Target, dTDP-4-dehydrorhamnose reductase from Flavobacteriales: MIRVLIFGGSSSIGTAIFKELNPFYDLHATYYKQIRFSSNKRYLYYDLKDDPVFILNKLNPDIIISGLKGNFNLQVKYYDKIIKYCEAFNSKLMFISSSSVFDSFVNFPSYEEDKTFSQSIYGRFNIHIENKLFRMKSSNWTINRSAMIFSSKSKRIDQIKESIINLSPIEIFPNLIININSENLLAKHLHYMISRNLNGIFHHGSKDLINHEELIKIIIEKLNLRAVKFKYVYTTNNNRYISLLSNKNSFPKHLNFTFDSILEKID

Starting nanobody, numbered sequentially like the target: QVQLQESGGGLVQAGGSLRLSCAASGSNFEDLELGWYRQAPGKQRELVAVIYEEDTFYADSVKGRFTISRDNAKNTVYLQMDSLRPEDTAVYYCNALDEDNFGIQYWGQGTQVTVSS

Backbone model:
């Protein structure tokens, strides 16, 4: 039976992946400060300051899914250790990357083959890790760039709710075009990739695009929120894209989804 | 919306020190990537230093002489400039980048630093 280890397993993405994979694999995950996971036999404590080799030697995972947050210098050391393990034992690292690896002010959607560039430390960090993976044997890695996550439990939805409670205006970017994802749909994509032993760079997100103004207004209507004030933020004269589309046709039709399928589930 | 206001610029002799401050208003200060850029007359604006949480990055021209820091309780980012040189003469701009808010950047009005021989 294939053994899968999720680093960052207590996050919203990590828990969705755990739920999706647990019926099918010998699944283990890490947590840090969310002590409710300490009673689950499948969850192991992991602090990014610690050497991950002890967990790796204990579990001997065939697949490592990594979506950790935290100090970037500590994460670089962590990834160096994971990469060394995967090379030594011919294991696969599935890296959760981000749309931040692309410039936020481009005039077109981004595809897997497009050049990466970022002005942010976060984006440059993700590019740096991706570059480390490119030096590995292709069977040892996947890079999984997700469109922005929108779900009832996402921070983005929480921020909208908080703005209304605090009587703060919600910012609208009228020239911003995005696509979106959810934790559950990302998990289903990763499950398919494991089952088919896929490798390489994958973009995960809705097949269709939405304007940010339309997206926010749909969310507000779905949440039945009232007395909402908007602040319109114009960063450019032209449309800009934070959009991840794919040329690869790697997923079956039932795993190709629209932004409506995500927005229907927001409550 | 983040608003940034710099202070602490001025005239200083070469070899001297100066500390710039940038006060930020807004609700998400701790989540921002905060930085200092500078622009000398006739030059392009260039990165000086950036901080996100504990991670810092410096331009090669200022490594070892400048130190960026932040005080989350005061919503303030600092640039300590030691061993100043005439080529450090520029307008220094505070910058905030909000990755969670679609990569939007905010800029202060700038503060002049002049280093005399």

All structures and effects on binding here are computed predictions, not measurements.

## Position 57

How would you characterise the impact of p.Phe57Glu on the bound state?

Result: The modelled bound state is stabilised. Like phenylalanine, glutamate lies against target Ile121, but it adds a salt bridge to target Arg124, which probably explains the gain. This variant becomes the current lead.

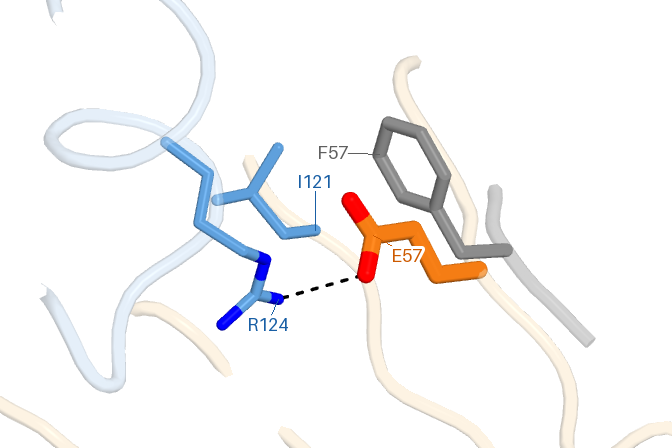
Binder p.Phe57Glu beside target Ile121 and Arg124, with the old side chain gray, the new one orange and target residues blue. In every panel, a dashed line is a polar contact in that particular model; a bond that most other predictions lack is treated as absent in the text.

## Positions 100 and 103

What's the binding verdict on p.Asp100Tyr with p.Gly103Asn, both in CDR3?

Result: Indifferent, with no real change predicted. Position 100 trades a backbone hydrogen bond to target Arg156 for contact with Lys155 and Arg156, while Asn103 hydrogen-bonds to target Ser104. Gains and losses may cancel. Neither edit is kept.

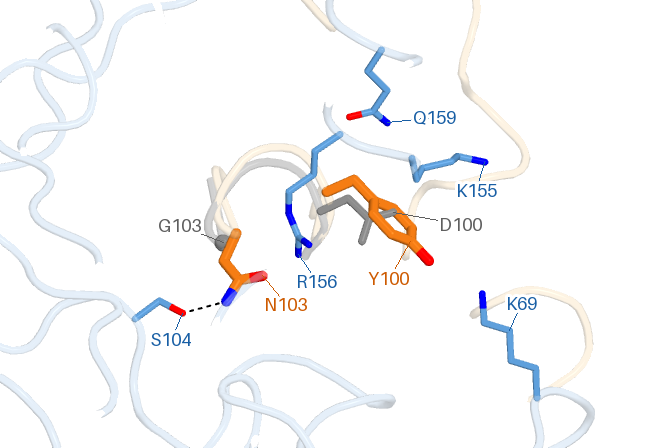
Binder p.Asp100Tyr and p.Gly103Asn near target Ser104, Lys155 and Arg156.

## Positions 31 and 55

What is the net effect on binding when the current lead takes p.Asp31Tyr and p.Asp55Leu?

Result: A large net loss is predicted. In CDR1, Tyr31 forfeits aspartate's salt bridge to target Lys155. In CDR2, Leu55 touches target Phe72 and Ile121 but cannot keep the hydrogen bonds to Asn71 and the Phe72 backbone. Either loss could be responsible, and both edits are dropped.

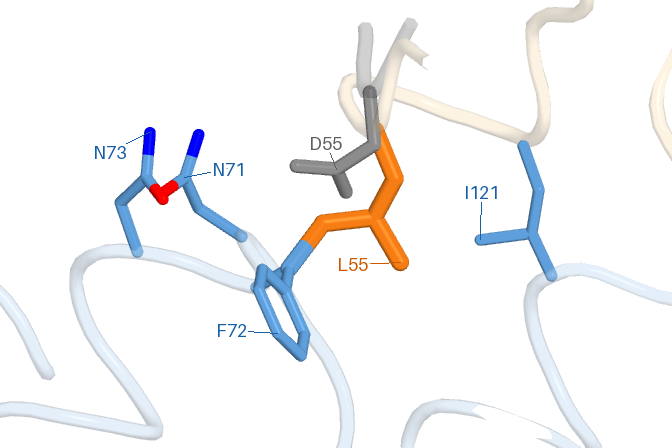
Binder p.Asp55Leu near target Asn71, Phe72 and Ile121.

## Position 102

Does p.Phe102Val give the target a stronger partner than the current lead?

Result: No, a far weaker one is predicted. This CDR3 phenylalanine sits among target Met148, Phe173, Leu176, Ile178, His212 and Ile242. Of these, valine reaches only Phe173 and Leu176, though its backbone still bonds to Arg240. It seems too small for this largely hydrophobic pocket and is discarded.

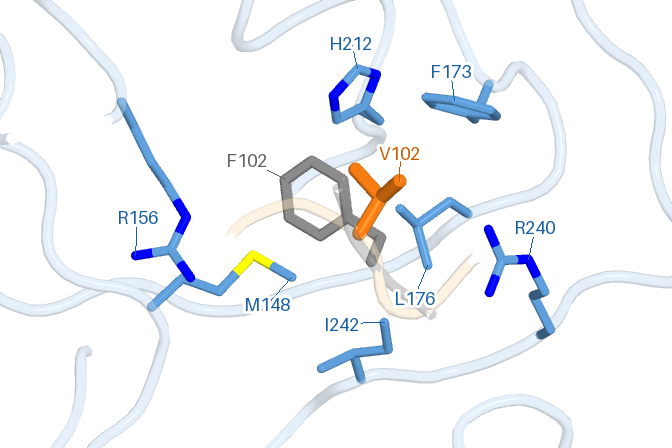
Binder p.Phe102Val among target Met148, Phe173, Leu176, His212 and Ile242.

## Positions 55 and 102

How do p.Asp55Asn and p.Phe102Trp together affect the bound state?

Result: The computed bound state is stabilised. Trp102 keeps phenylalanine's contacts, reaches target Phe150 and hydrogen-bonds to His212. Asn55 loses the bond to target Asn71 but keeps the one to the Phe72 backbone. Fuller pocket filling is plausible, although this pairing cannot assign credit. Both edits enter the current lead.

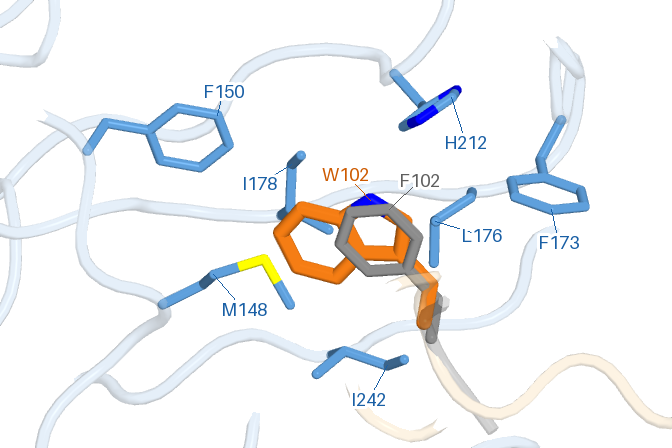
Binder p.Phe102Trp among target Met148, Phe150, Phe173 and His212.

## Position 101

What's the binding verdict on p.Asn101Asp?

Result: Unfavorable, with much weaker binding expected. This CDR3 asparagine hydrogen-bonds to target Arg156 and Glu171. Aspartate still touches target Phe173, but loses those bonds and puts a negative charge near Glu171. Repulsion probably compounds the loss, and Asn101 stays.

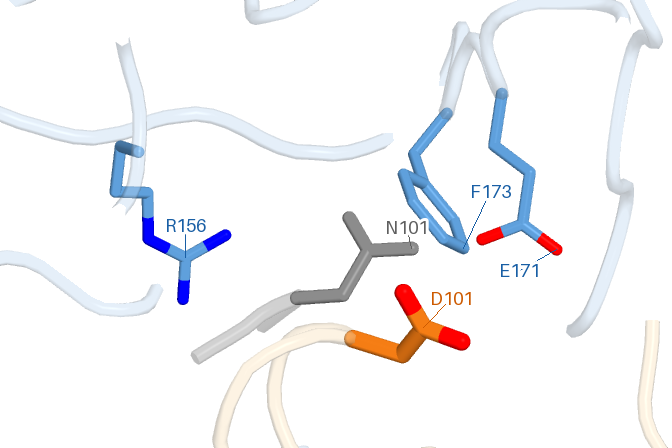
Binder p.Asn101Asp beside target Arg156, Glu171 and Phe173.

## Position 51

What is the net effect of p.Ile51Pro on binding?

Result: A large net loss is predicted. Proline makes more contact with target Ile121 than isoleucine did, but binder Tyr52 and Glu54 lose touch with target Tyr122 and Asn71, respectively. Proline's constrained backbone may distort CDR2. The edit is dropped.

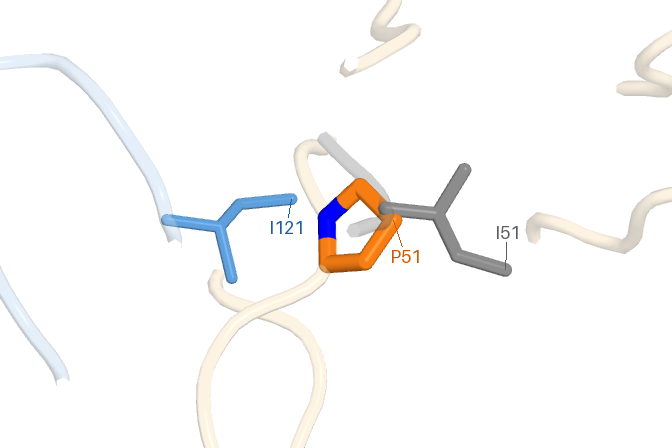
Binder p.Ile51Pro near target Ile121, with the old binder laid onto the new pose.

## Position 51 again

Does p.Ile51Arg give the target a stronger partner?

Result: No, an equivalent one is predicted. Arginine, like isoleucine, only grazes target Ile121. Tolerance of such a different side chain suggests that proline's problem lies in the backbone. The current lead is unchanged.

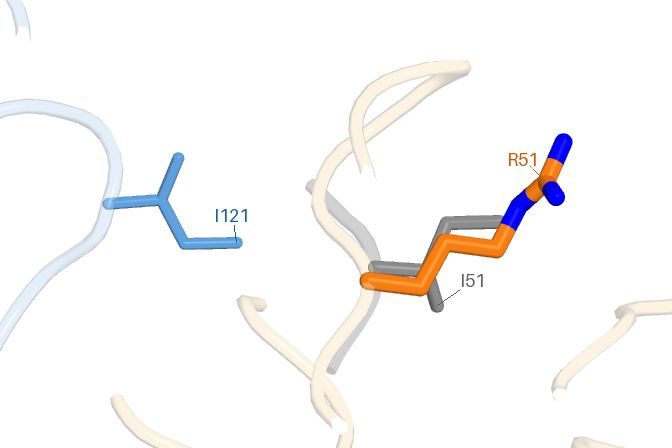
Binder p.Ile51Arg near target Ile121.

## Position 28

How would you characterise the impact of p.Asn28Asp on the bound state?

Result: The modelled bound state is essentially unaltered. This CDR1 asparagine brushes target Gln159, and aspartate also brushes Lys155 without forming a salt bridge. The position seems too peripheral to matter much, and Asn28 remains.

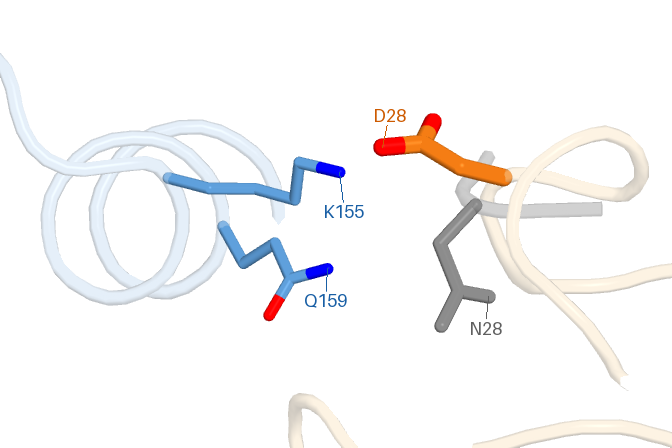
Binder p.Asn28Asp near target Lys155 and Gln159.

## Position 52

What's the binding verdict on p.Tyr52Pro?

Result: Unfavorable, with far weaker binding predicted. The CDR2 tyrosine rests against target Phe72 and Tyr122, whereas proline meets Phe72 and Ile121. Binder Leu97 and Gln105 also lose target Gln119. Both the missing aromatic ring and a constrained backbone could contribute. Tyr52 stays.

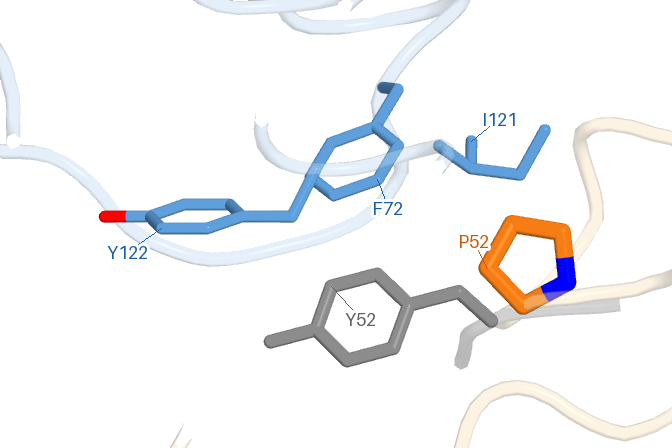
Binder p.Tyr52Pro beside target Phe72, Ile121 and Tyr122.

## Position 33

What is the net effect of p.Glu33Val on binding?

Result: A net loss is predicted. The CDR1 glutamate lies along target Ser120 and Ile121, hydrogen-bonding to the Ile121 backbone. Valine, short and nonpolar, scarcely reaches Ile121, and binder Leu97 loses target Gln119 and Ser120. This stretch appears to need a polar partner with reach, so Glu33 remains.

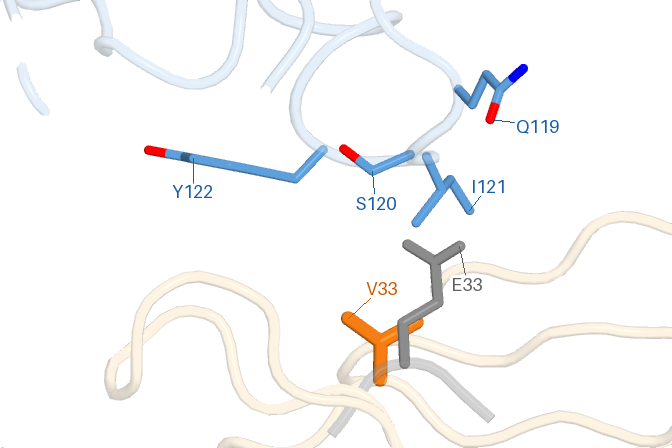
Binder p.Glu33Val near target Gln119, Ser120, Ile121 and Tyr122.

## Position 101 again

Does p.Asn101Phe give the target a stronger partner?

Result: No, a weaker one is predicted. Phenylalanine gives up asparagine's bonds to target Arg156 and Glu171 and its contact with Phe173, merely skimming Gln159. Since aspartate also loses those bonds, the site apparently prefers an amide that can both donate and accept them. The edit is dropped.

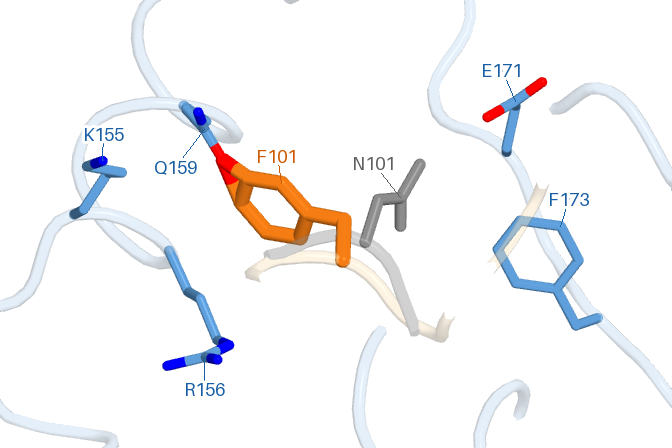
Binder p.Asn101Phe near target Arg156, Gln159, Glu171 and Phe173.

## Position 103

How does p.Gly103Leu affect the bound state?

Result: The computed bound state is essentially unaltered. Glycine hardly meets the target, while leucine settles against its Ser100 and Ser104. However, binder Gln105 loses its bond to target Gln119. As with asparagine earlier, there seems to be room here but no evident reward. Gly103 stays.

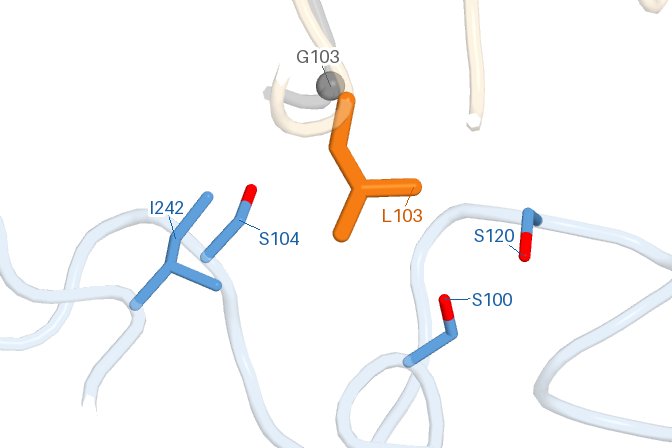
Binder p.Gly103Leu beside target Ser100 and Ser104.

## Positions 55 and 104

What's the binding verdict on p.Asn55Asp with p.Ile104Val?

Result: Indifferent, with no real change expected. Asp55 regains the bond to target Asn71, and Val104 in CDR3 touches target Phe173 as isoleucine did. This hints that Trp102 drove the earlier gain, although the accompanying valine leaves that unproven. Neither edit is kept.

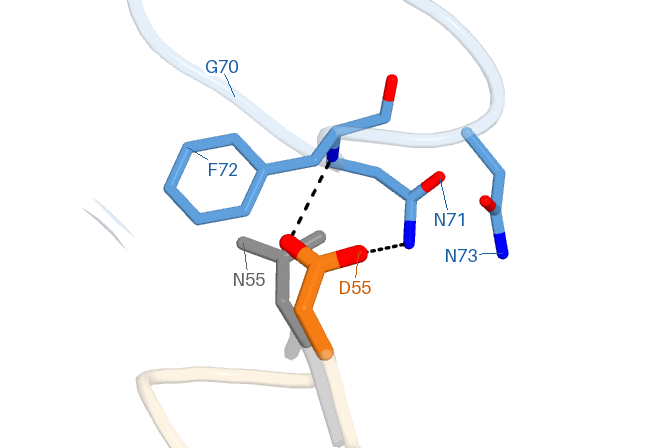
Binder p.Asn55Asp beside target Asn71 and Phe72.

## Position 99

What is the net effect of p.Glu99Arg on binding?

Result: A net gain is predicted. This CDR3 glutamate hydrogen-bonds to target Ser120, whereas arginine lies against Tyr122. Binder Glu33 now bonds to target Ser120 and the Tyr122 backbone. Arginine suits aromatic neighbours, and removing a negative charge may help Glu33 settle, though both explanations are inferences. The edit joins the current lead.

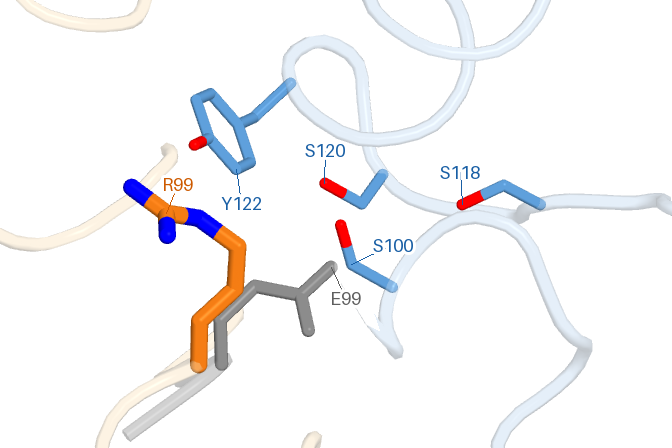
Binder p.Glu99Arg near target Ser120 and Tyr122.

## What this target wants

The best design carries p.Asp55Asn, p.Phe57Glu, p.Glu99Arg and p.Phe102Trp, and is predicted to bind far better than the start, with a confidently modelled interface.

Final sequence: QVQLQESGGGLVQAGGSLRLSCAASGSNFEDLELGWYRQAPGKQRELVAVIYEENTEYADSVKGRFTISRDNAKNTVYLQMDSLRPEDTAVYYCNALDRDNWGIQYWGQGTQVTVSS

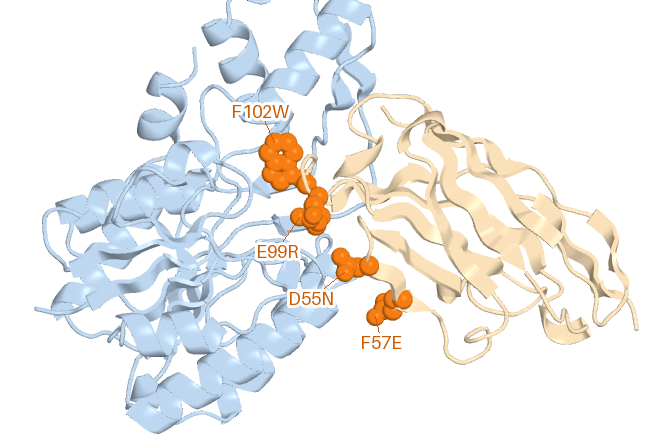
The final complex, with the target pale blue, the binder pale orange and side chains that differ from the start as orange spheres.

The predictions favor a large aromatic at binder position 102, filling the pocket around target Met148, Phe150, Leu176 and His212. Next door, they favor asparagine at 101, bridging target Arg156 and Glu171.

Along the target's Ser120 to Arg124 stretch, they favor binder Glu33 for hydrogen bonds, Glu57 for a salt bridge and Arg99 against Tyr122. Beside target Phe72, they favor binder Tyr52 and asparagine or aspartate at 55. Binder Asp31 pairs with target Lys155, though its contribution is never isolated.

Binder positions 28, 100, 103 and 104 appear tolerant of the edits tried. The predictions argue against proline at 51 or 52, valine at 33 or 102, aspartate or phenylalanine at 101, and combining Tyr31 with Leu55.